# Recognition of a Phage Tail Assembly Protein by an Antibody Fv

A surface that mixes hydrophobic side chains with charged ones poses a chemical problem: a binder must cover the former while compensating the latter for the water they lose. The site studied here, on a phage tail assembly protein from Rhodomicrobium, combined aliphatic residues and glutamates on helices with a tail rich in lysine and arginine.

Target sequence: MAAPAKETIYKLLVPVTFEGSERTEIKLRRVKARDIRDLEREDAGSAQTFFLISRLSGWPPEGVEEMDAADIEGVATIIEGFIGKKRPRR

Starting antibody Fv: VH: EVKLVESGGGLVKPGGSLKLSCAASGFKGFSPGMSWIRQTPEKRLEWVATIYTSNGDTYYPDSVKGRFTISKDNARNTLYLQMSSLRSGDTALYYCTRSEGIFRIILVWGQGTTVTVSS VL: DVLMTQTPLSLPVSLGDQASISCRSSQSLLLSYGIQGLEWYLQKPGQSPKLLIYKASKRLSGVPDRFSGSGSGTDFTLKISRVEAEDLGVYYCFQNLEGPLTFGSGTKLEIK

Computed backbone of the complex, before any changes:
Amino acid sequence: MAAPAKETIYKLLVPVTFEGSERTEIKLRRVKARDIRDLEREDAGSAQTFFLISRLSGWPPEGVEEMDAADIEGVATIIEGFIGKKRPRR
Amino acid sequence: EVKLVESGGGLVKPGGSLKLSCAASGFKGFSPGMSWIRQTPEKRLEWVATIYTSNGDTYYPDSVKGRFTISKDNARNTLYLQMSSLRSGDTALYYCTRSEGIFRIILVWGQGTTVTVSS
Amino acid sequence: DVLMTQTPLSLPVSLGDQASISCRSSQSLLLSYGIQGLEWYLQKPGQSPKLLIYKASKRLSGVPDRFSGSGSGTDFTLKISRVEAEDLGVYYCFQNLEGPLTFGSGTKLEIK
Repeated sequence: MAAPAKETIYKLLVPVTFEGSERTEIKLRRVKARDIRDLEREDAGSAQTFFLISRLSGWPPEGVEEMDAADIEGVATIIEGFIGKKRPRR
Repeated sequence: EVKLVESGGGLVKPGGSLKLSCAASGFKGFSPGMSWIRQTPEKRLEWVATIYTSNGDTYYPDSVKGRFTISKDNARNTLYLQMSSLRSGDTALYYCTRSEGIFRIILVWGQGTTVTVSS
Repeated sequence: DVLMTQTPLSLPVSLGDQASISCRSSQSLLLSYGIQGLEWYLQKPGQSPKLLIYKASKRLSGVPDRFSGSGSGTDFTLKISRVEAEDLGVYYCFQNLEGPLTFGSGTKLEIK
């Protein structure tokens, strides 16, 4: 079977516009150990989440800050999967 | 600045029902969800319910599944816990909590509201 | 379910002593990249619990450096290098790696 994808594409529920361009999807590269190391400099909680989304997508912080809350949750779920954290069972 | 205030606790007989409320104010930043966590008379902490604020998904341990329902009213910025078929083992101080970030750490706890289930 | 076992249940100390609290999980709390999904909370008398340490060893901003967390996998320790009166209360370890979310039984830190 093929090697793991280098990027994961998440289609936004709500498009985001920044730098004069509308974005309908966000591409996330795989997490590297240096991303987790550098995350330590951010305040715990939402700042760390926004840091990772910006870092993995290449989006500027202002673009990430305009994302719909449901899209933040969707992307965060992908990132949680990269680090092995699971949601509570239904 | 962020505050969670619970209400609605009281004395209830076994088999009874009760609805707890949690008024939220002063929110900042992303929050993947809010939860109810209870503290028993023996001082054990037990997770009771979680709702994810963005999509409304809910999660429960088996001990309360089918008896408790977590919900929210965005217009009133209020979280609820509807409890039914109450048992003596449900006697506890019920905390409303807010988790934050990718690690879902619990940064805010309310003061709690007491539920006593007694004959 | 992930069972969280804390010892001791009661820890009497004198002010200035070192204190050490153990938490053992029934399953590994190791996530990718060496992340340990273990948190420590303190409930001071008459107050709600508050987070001290997450990822087993990372202090929340504002937590004094006399608190240190360590451990990996299934065995974790919280140490207080010099106990102060404000440190008294009940300490809980917590995992949110896997549902149901579970707390340890608590360790009461109190003055002899």

All structures and binding outcomes were predicted by a computer model, and none was measured. Numbering is sequential along each chain. Binder residues carry the prefix VH or VL, and unprefixed residues belong to the target. Each mutant was compared with the working design, the best one found up to that point.

## 1. VL K58->W and VL N96->T

Together, VL K58->W and VL N96->T left predicted affinity about the same. Tryptophan exchanged a salt bridge and hydrogen bond with E40 for packing against I36 and E40, while threonine lost the hydrogen bond to K85. New packing may have offset the polar losses. Neither substitution was kept.

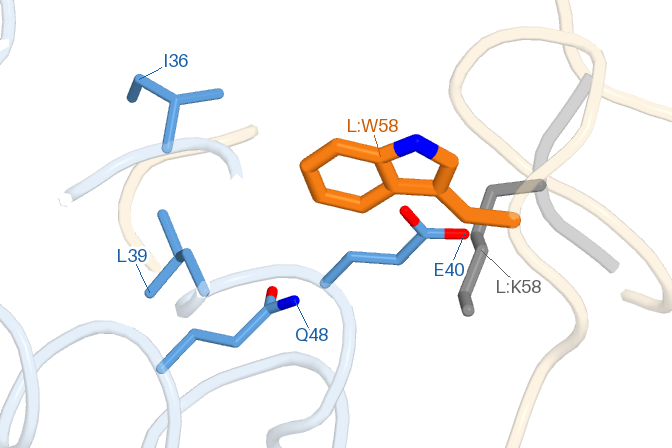
VL K58->W near I36, L39, E40 and Q48, with the old side chain gray, the new one orange and target residues blue. Only one of the repeated predictions is pictured each time, with dashes for its possible hydrogen bonds; a bond that most other predictions lack is treated as absent in the text.

## 2. VL I35->Y

VL I35->Y was expected to reduce affinity and was discarded. Isoleucine had rested against I36 and I83. An aromatic ring may have been too bulky there, but the mutant could not be positioned reliably, so its contacts remained unknown.

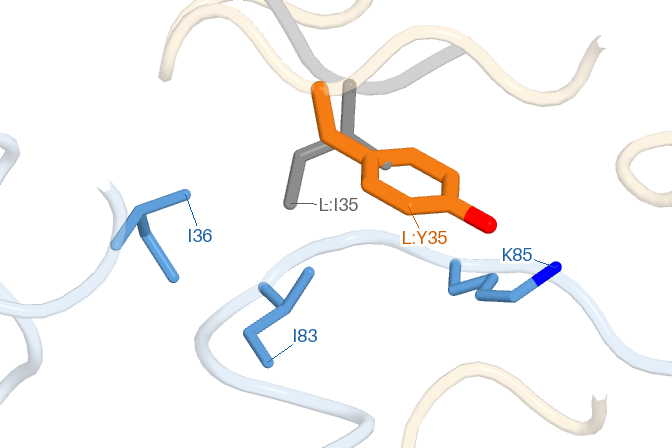
VL I35->Y beside I36, I83 and K85.

## 3. VL L31->M

With VL L31->M, the modelled interaction held steady. Leucine had touched G84 and K85, whereas methionine lay against I83 and K85, apparently an even exchange. The working design retained leucine.

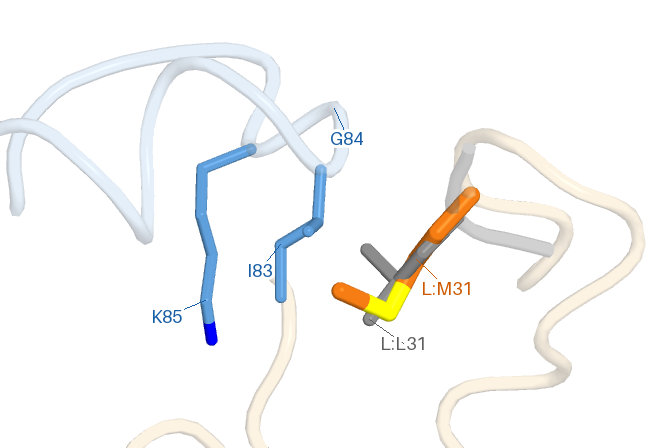
VL L31->M with I83, G84 and K85.

## 4. VH G29->L and VH S54->Y

Combining VH G29->L with VH S54->Y made little difference to expected affinity. Leucine found no lasting partner. Tyrosine extended serine's contact with E73 to A70, G74 and T77 and hydrogen-bonded to R87, but VH F30 lost its packing on I72 and E73. The gains and losses may have cancelled, and the pair was set aside.

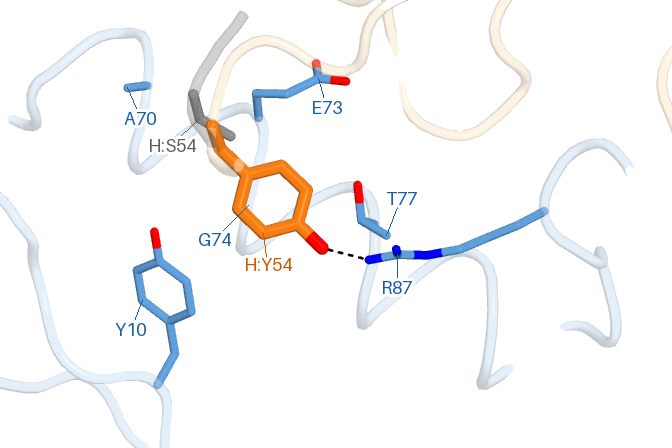
VH S54->Y near A70, E73, G74, T77 and R87, with the old binder superimposed on the new pose.

## 5. VH T58->I and VL E98->K

Predicted binding was essentially unchanged by VH T58->I and VL E98->K, and neither was adopted. Isoleucine only grazed R90, where threonine had made no stable contact. The charge reversal removed a salt bridge to R89, suggesting that this ion pair contributed little.

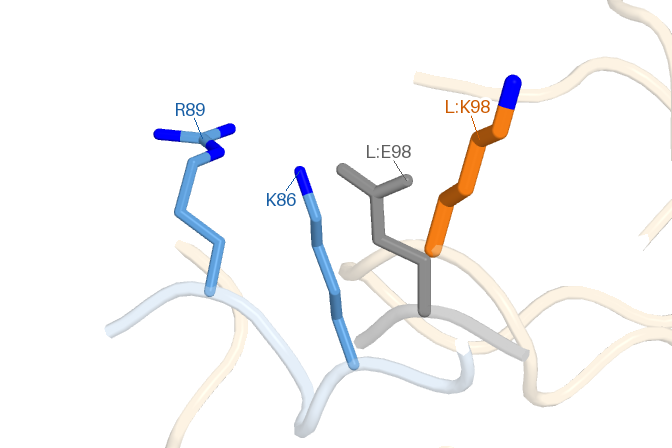
VL E98->K near K86 and R89.

## 6. VH R104->W and VL G99->Y

VH R104->W with VL G99->Y was expected to enhance affinity, and this mutant became the working design. Arginine had formed a salt bridge with E80 but sat close to the positive K85 and R87. Tryptophan hydrogen-bonded to E80 and still packed against K85, plausibly relieving the repulsion. Tyrosine settled against P88, which glycine had scarcely reached, and VH E100 gained contacts with G45 and S46. The contributions of the two substitutions could not be separated.

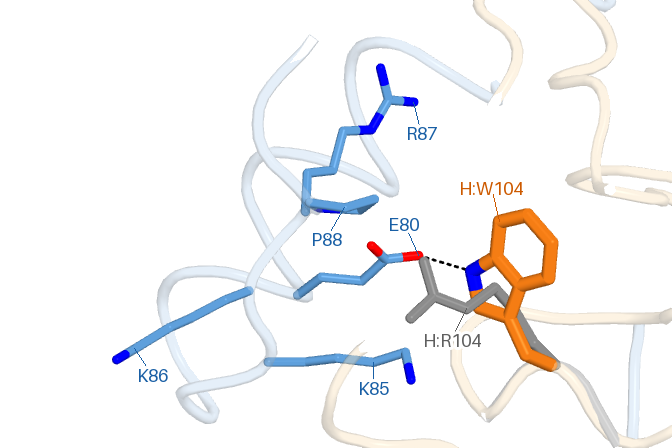
VH R104->W among E80, K85, K86, R87 and P88.

## 7. VH E100->H

The modelled interaction got weaker with VH E100->H. Glutamate had packed against G45 and S46 and hydrogen-bonded to both the backbone and side chain of S46, whereas histidine merely brushed G45. A carboxylate probably suited these donors at the start of a helix, and glutamate stayed.

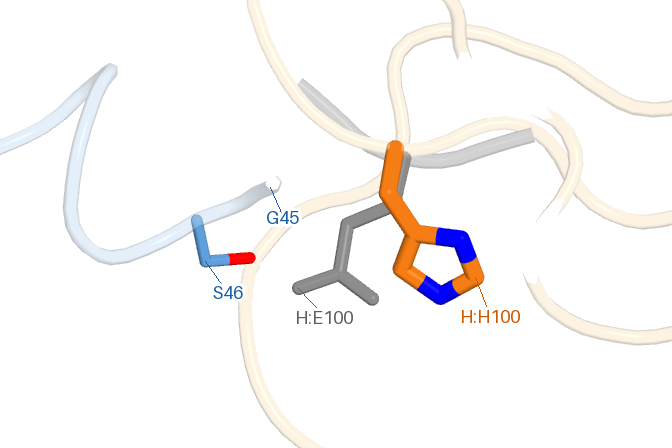
VH E100->H beside G45 and S46.

## 8. VH I105->P

VH I105->P lowered predicted affinity and was rejected. Proline lost isoleucine's contact with A44, and the backbone hydrogen bond between VH F30 and S46 disappeared. Although VH I102 gained packing, proline's constrained backbone may have reshaped the loop unfavorably.

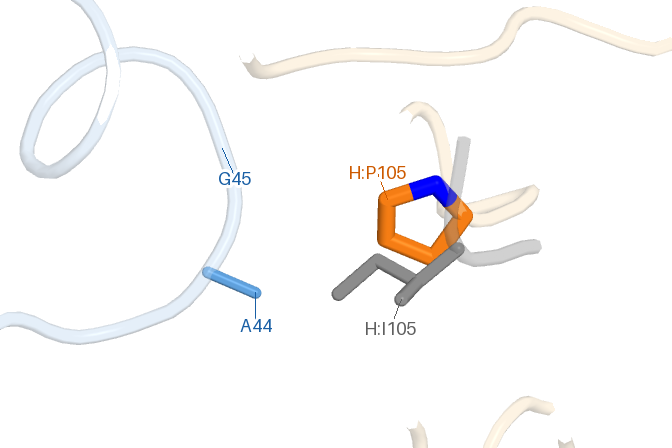
VH I105->P near A44 and G45.

## 9. VH G101->L and VL L31->I

The mutant carrying VH G101->L and VL L31->I roughly matched the working design in modelled strength and did not replace it. Unlike glycine, leucine reached E73 and A76, but VH F30 lost those same contacts, so packing seemed merely to change hands. Isoleucine touched G84 and K85 more lightly than its predecessor had.

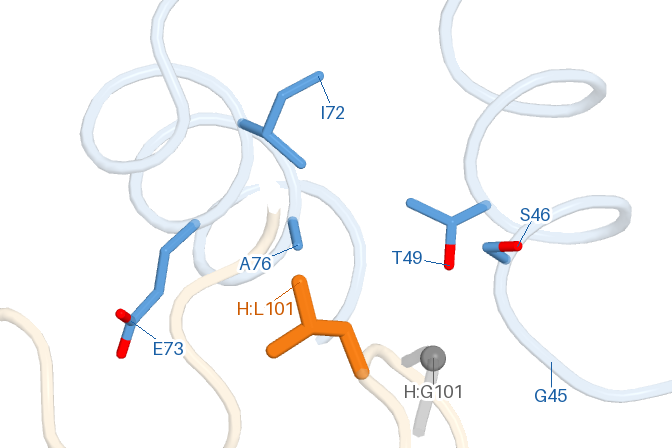
VH G101->L with S46, T49, E73 and A76.

## 10. VH Y52->I

No appreciable change in affinity was expected from VH Y52->I. Tyrosine's packing against R87 dwindled to a glancing contact, implying that the interface depended little on it. Tyrosine remained in place.

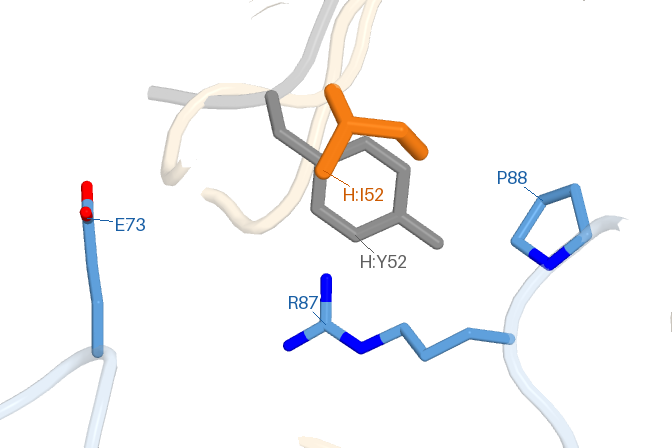
VH Y52->I near E73, R87 and P88.

## 11. VH F30->Y

VH F30->Y made the modelled interaction stronger and was carried forward. The residue left F50 but kept its packing against T49, I72, E73 and A76 and its backbone hydrogen bond with S46. The added hydroxyl bonded to E80 and R87, a likely source of the gain, since one ring now served both nonpolar and charged neighbors.

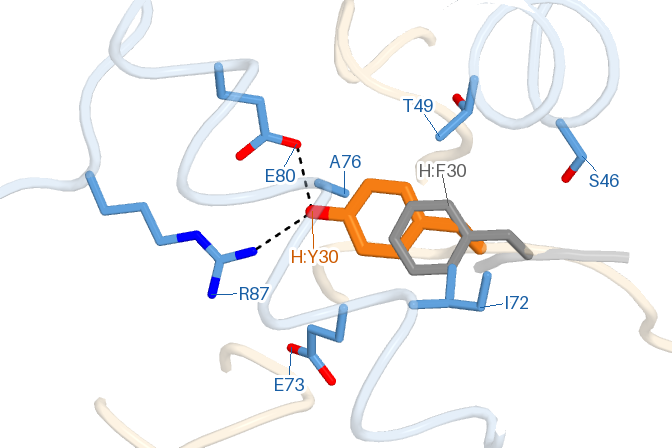
VH F30->Y among S46, T49, I72, E73, A76, E80 and R87.

## 12. VH S31->Q and VL L31->E

Expected affinity fell with VH S31->Q and VL L31->E, and both were dropped. Glutamine, like serine, had no persistent target contact. Glutamate turned leucine's light contact with K85 into a salt bridge, but VL S32 lost its backbone bond to I83 and VL I35 its packing there. A charge beside this hydrophobic patch may have cost more than it returned, though it was not tested alone.

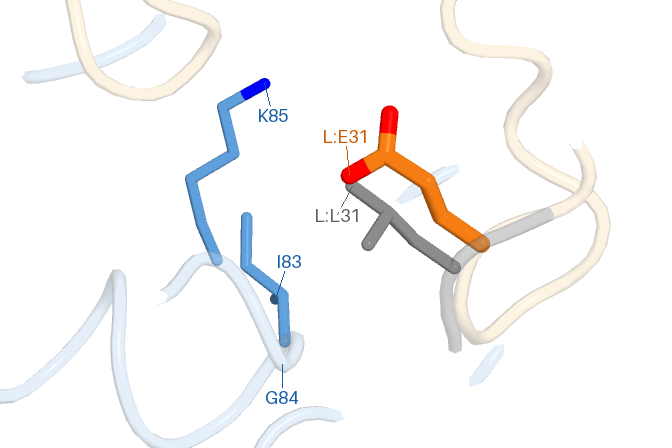
VL L31->E beside I83, G84 and K85.

## 13. VL L31->M

In the updated working design, VL L31->M was neutral for predicted binding and was not retained. Methionine packed against I83 and K85, which leucine had only skimmed. The closer contact did not explain the unchanged outcome.

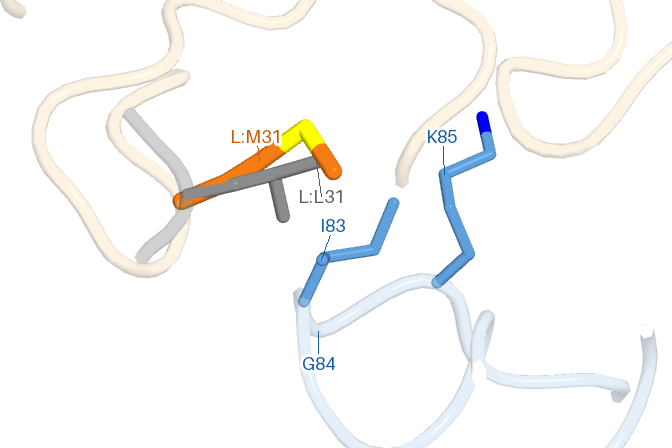
VL L31->M near I83, G84 and K85.

## 14. VL S32->N and VL K58->S

The pair VL S32->N and VL K58->S was expected to enhance affinity and entered the working design. Asparagine preserved the packing and backbone-to-backbone bond with I83, while the side-chain hydrogen bond moved from the backbone of I83 to that of F82. The new serine hydrogen-bonded to E40, against which lysine had by then only packed. Better-placed hydrogen bonds at either position could have accounted for the gain.

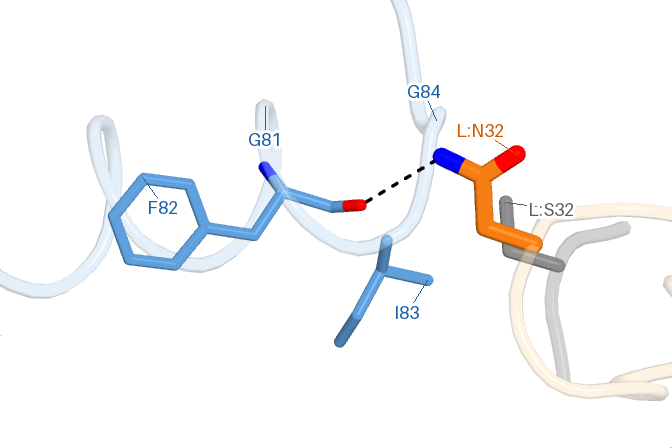
VL S32->N alongside G81, F82, I83 and G84.

## 15. VH Y30->L and VH I102->V

With VH Y30->L and VH I102->V, the modelled interaction weakened, and neither was kept. Leucine shifted toward F50 and A69, giving up T49, E73, A76 and the hydrogen bond to E80. Valine retained isoleucine's partners and added I79. Loss of the tyrosine therefore seemed the likelier cause, although the pairing left this unproven.

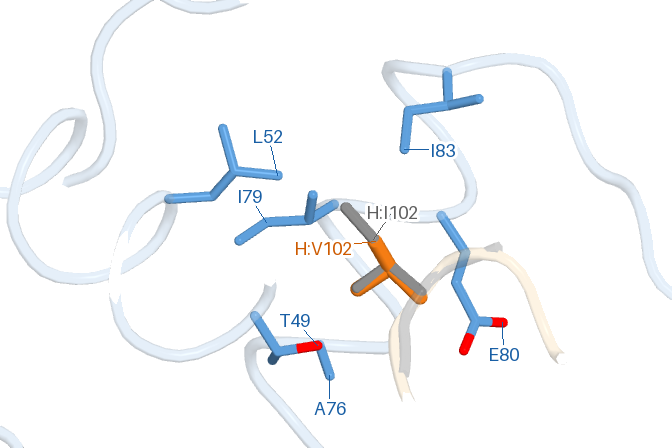
VH I102->V among T49, L52, A76, I79, E80 and I83.

## 16. VH P32->E and VL I35->M

VH P32->E together with VL I35->M was expected to reduce affinity, so the working design stood. Where proline had made only marginal contact, glutamate placed a negative charge near E80, and VH Y30 lost its hydrogen bond to that residue. Methionine covered I36 and I83 as isoleucine had, leaving repulsion as the more plausible explanation.

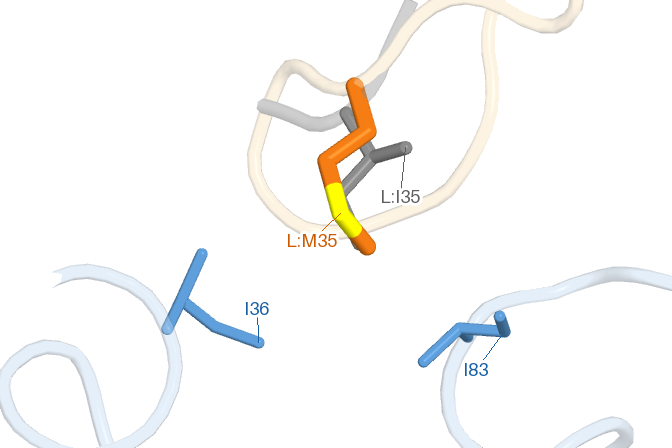
VL I35->M beside I36 and I83.

## 17. VL L31->M

Tested beside VL N32, VL L31->M left expected affinity much as it was. Packing moved from I83 and G84 to I83 and K85, seemingly an equivalent arrangement, and leucine was kept.

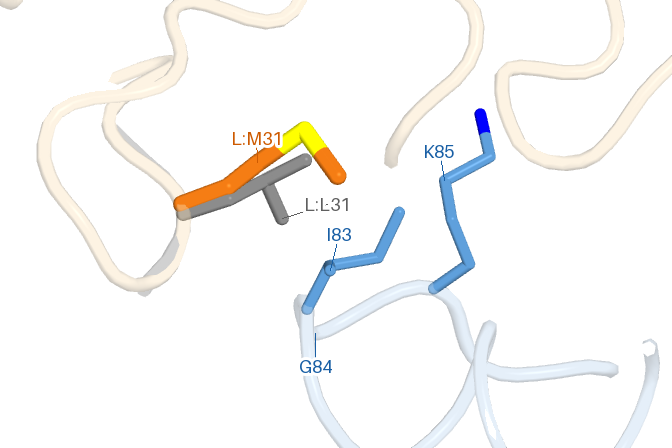
VL L31->M alongside I83, G84 and K85.

## 18. VL L31->M and VL I35->M

VL L31->M plus VL I35->M neither strengthened nor weakened the modelled interaction appreciably, and the pair was not adopted. VL M31 again traded G84 for K85, and VL M35 preserved the contacts with I36 and I83. This tolerance supported the inference that VH P32->E had caused the decline in mutant 16.

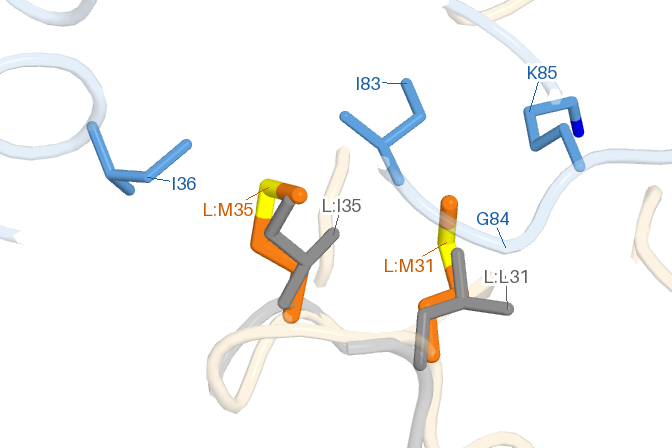
VL L31->M and VL I35->M with I36, I83, G84 and K85.

## The resulting design and what the site favored

The best design was mutant 14, which carried VH F30->Y, VH R104->W, VL S32->N, VL K58->S and VL G99->Y. Its predicted binding was far stronger than that of the starting Fv, and its interface was modelled with confidence.

Final sequence: VH: EVKLVESGGGLVKPGGSLKLSCAASGFKGYSPGMSWIRQTPEKRLEWVATIYTSNGDTYYPDSVKGRFTISKDNARNTLYLQMSSLRSGDTALYYCTRSEGIFWIILVWGQGTTVTVSS VL: DVLMTQTPLSLPVSLGDQASISCRSSQSLLLNYGIQGLEWYLQKPGQSPKLLIYKASSRLSGVPDRFSGSGSGTDFTLKISRVEAEDLGVYYCFQNLEYPLTFGSGTKLEIK

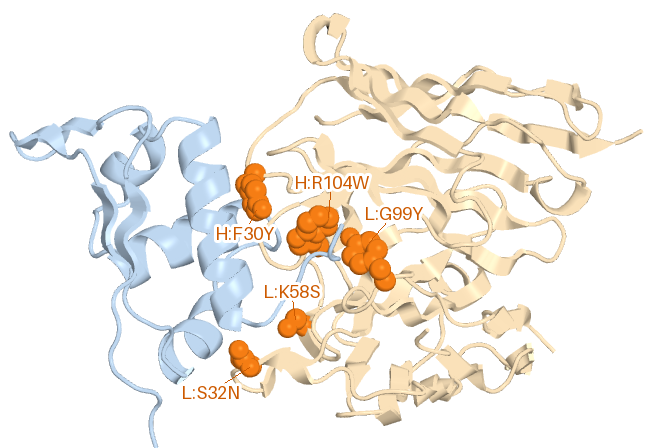
The final complex, with the target pale blue, the binder pale orange and side chains differing from the start as orange spheres.

On VH, the predictions favored uncharged aromatic residues able to hydrogen-bond to E80: VH Y30 against the helices, the only gain traced to a single substitution, and VH W104 beside the basic tail, introduced with VL Y99 at P88. They also favored a carboxylate at VH 100 for S46, while the hydrophobic VH I102, VH F103 and VH I105 together covered L39, A44, A76 and I83.

On VL, they favored a nonaromatic hydrophobic residue at position 35 for I36 and I83, and small hydrogen-bonding residues at positions 32 and 58, tested together, for the F82 backbone and E40. VL 31 accepted leucine, methionine or isoleucine.

The predictions argued against histidine at VH 100, proline at VH 105 and tyrosine at VL 35 and, less directly, against leucine at VH 30 and glutamate at VH 32 or VL 31. Added packing that came at the expense of the ring at VH 30 brought no predicted benefit.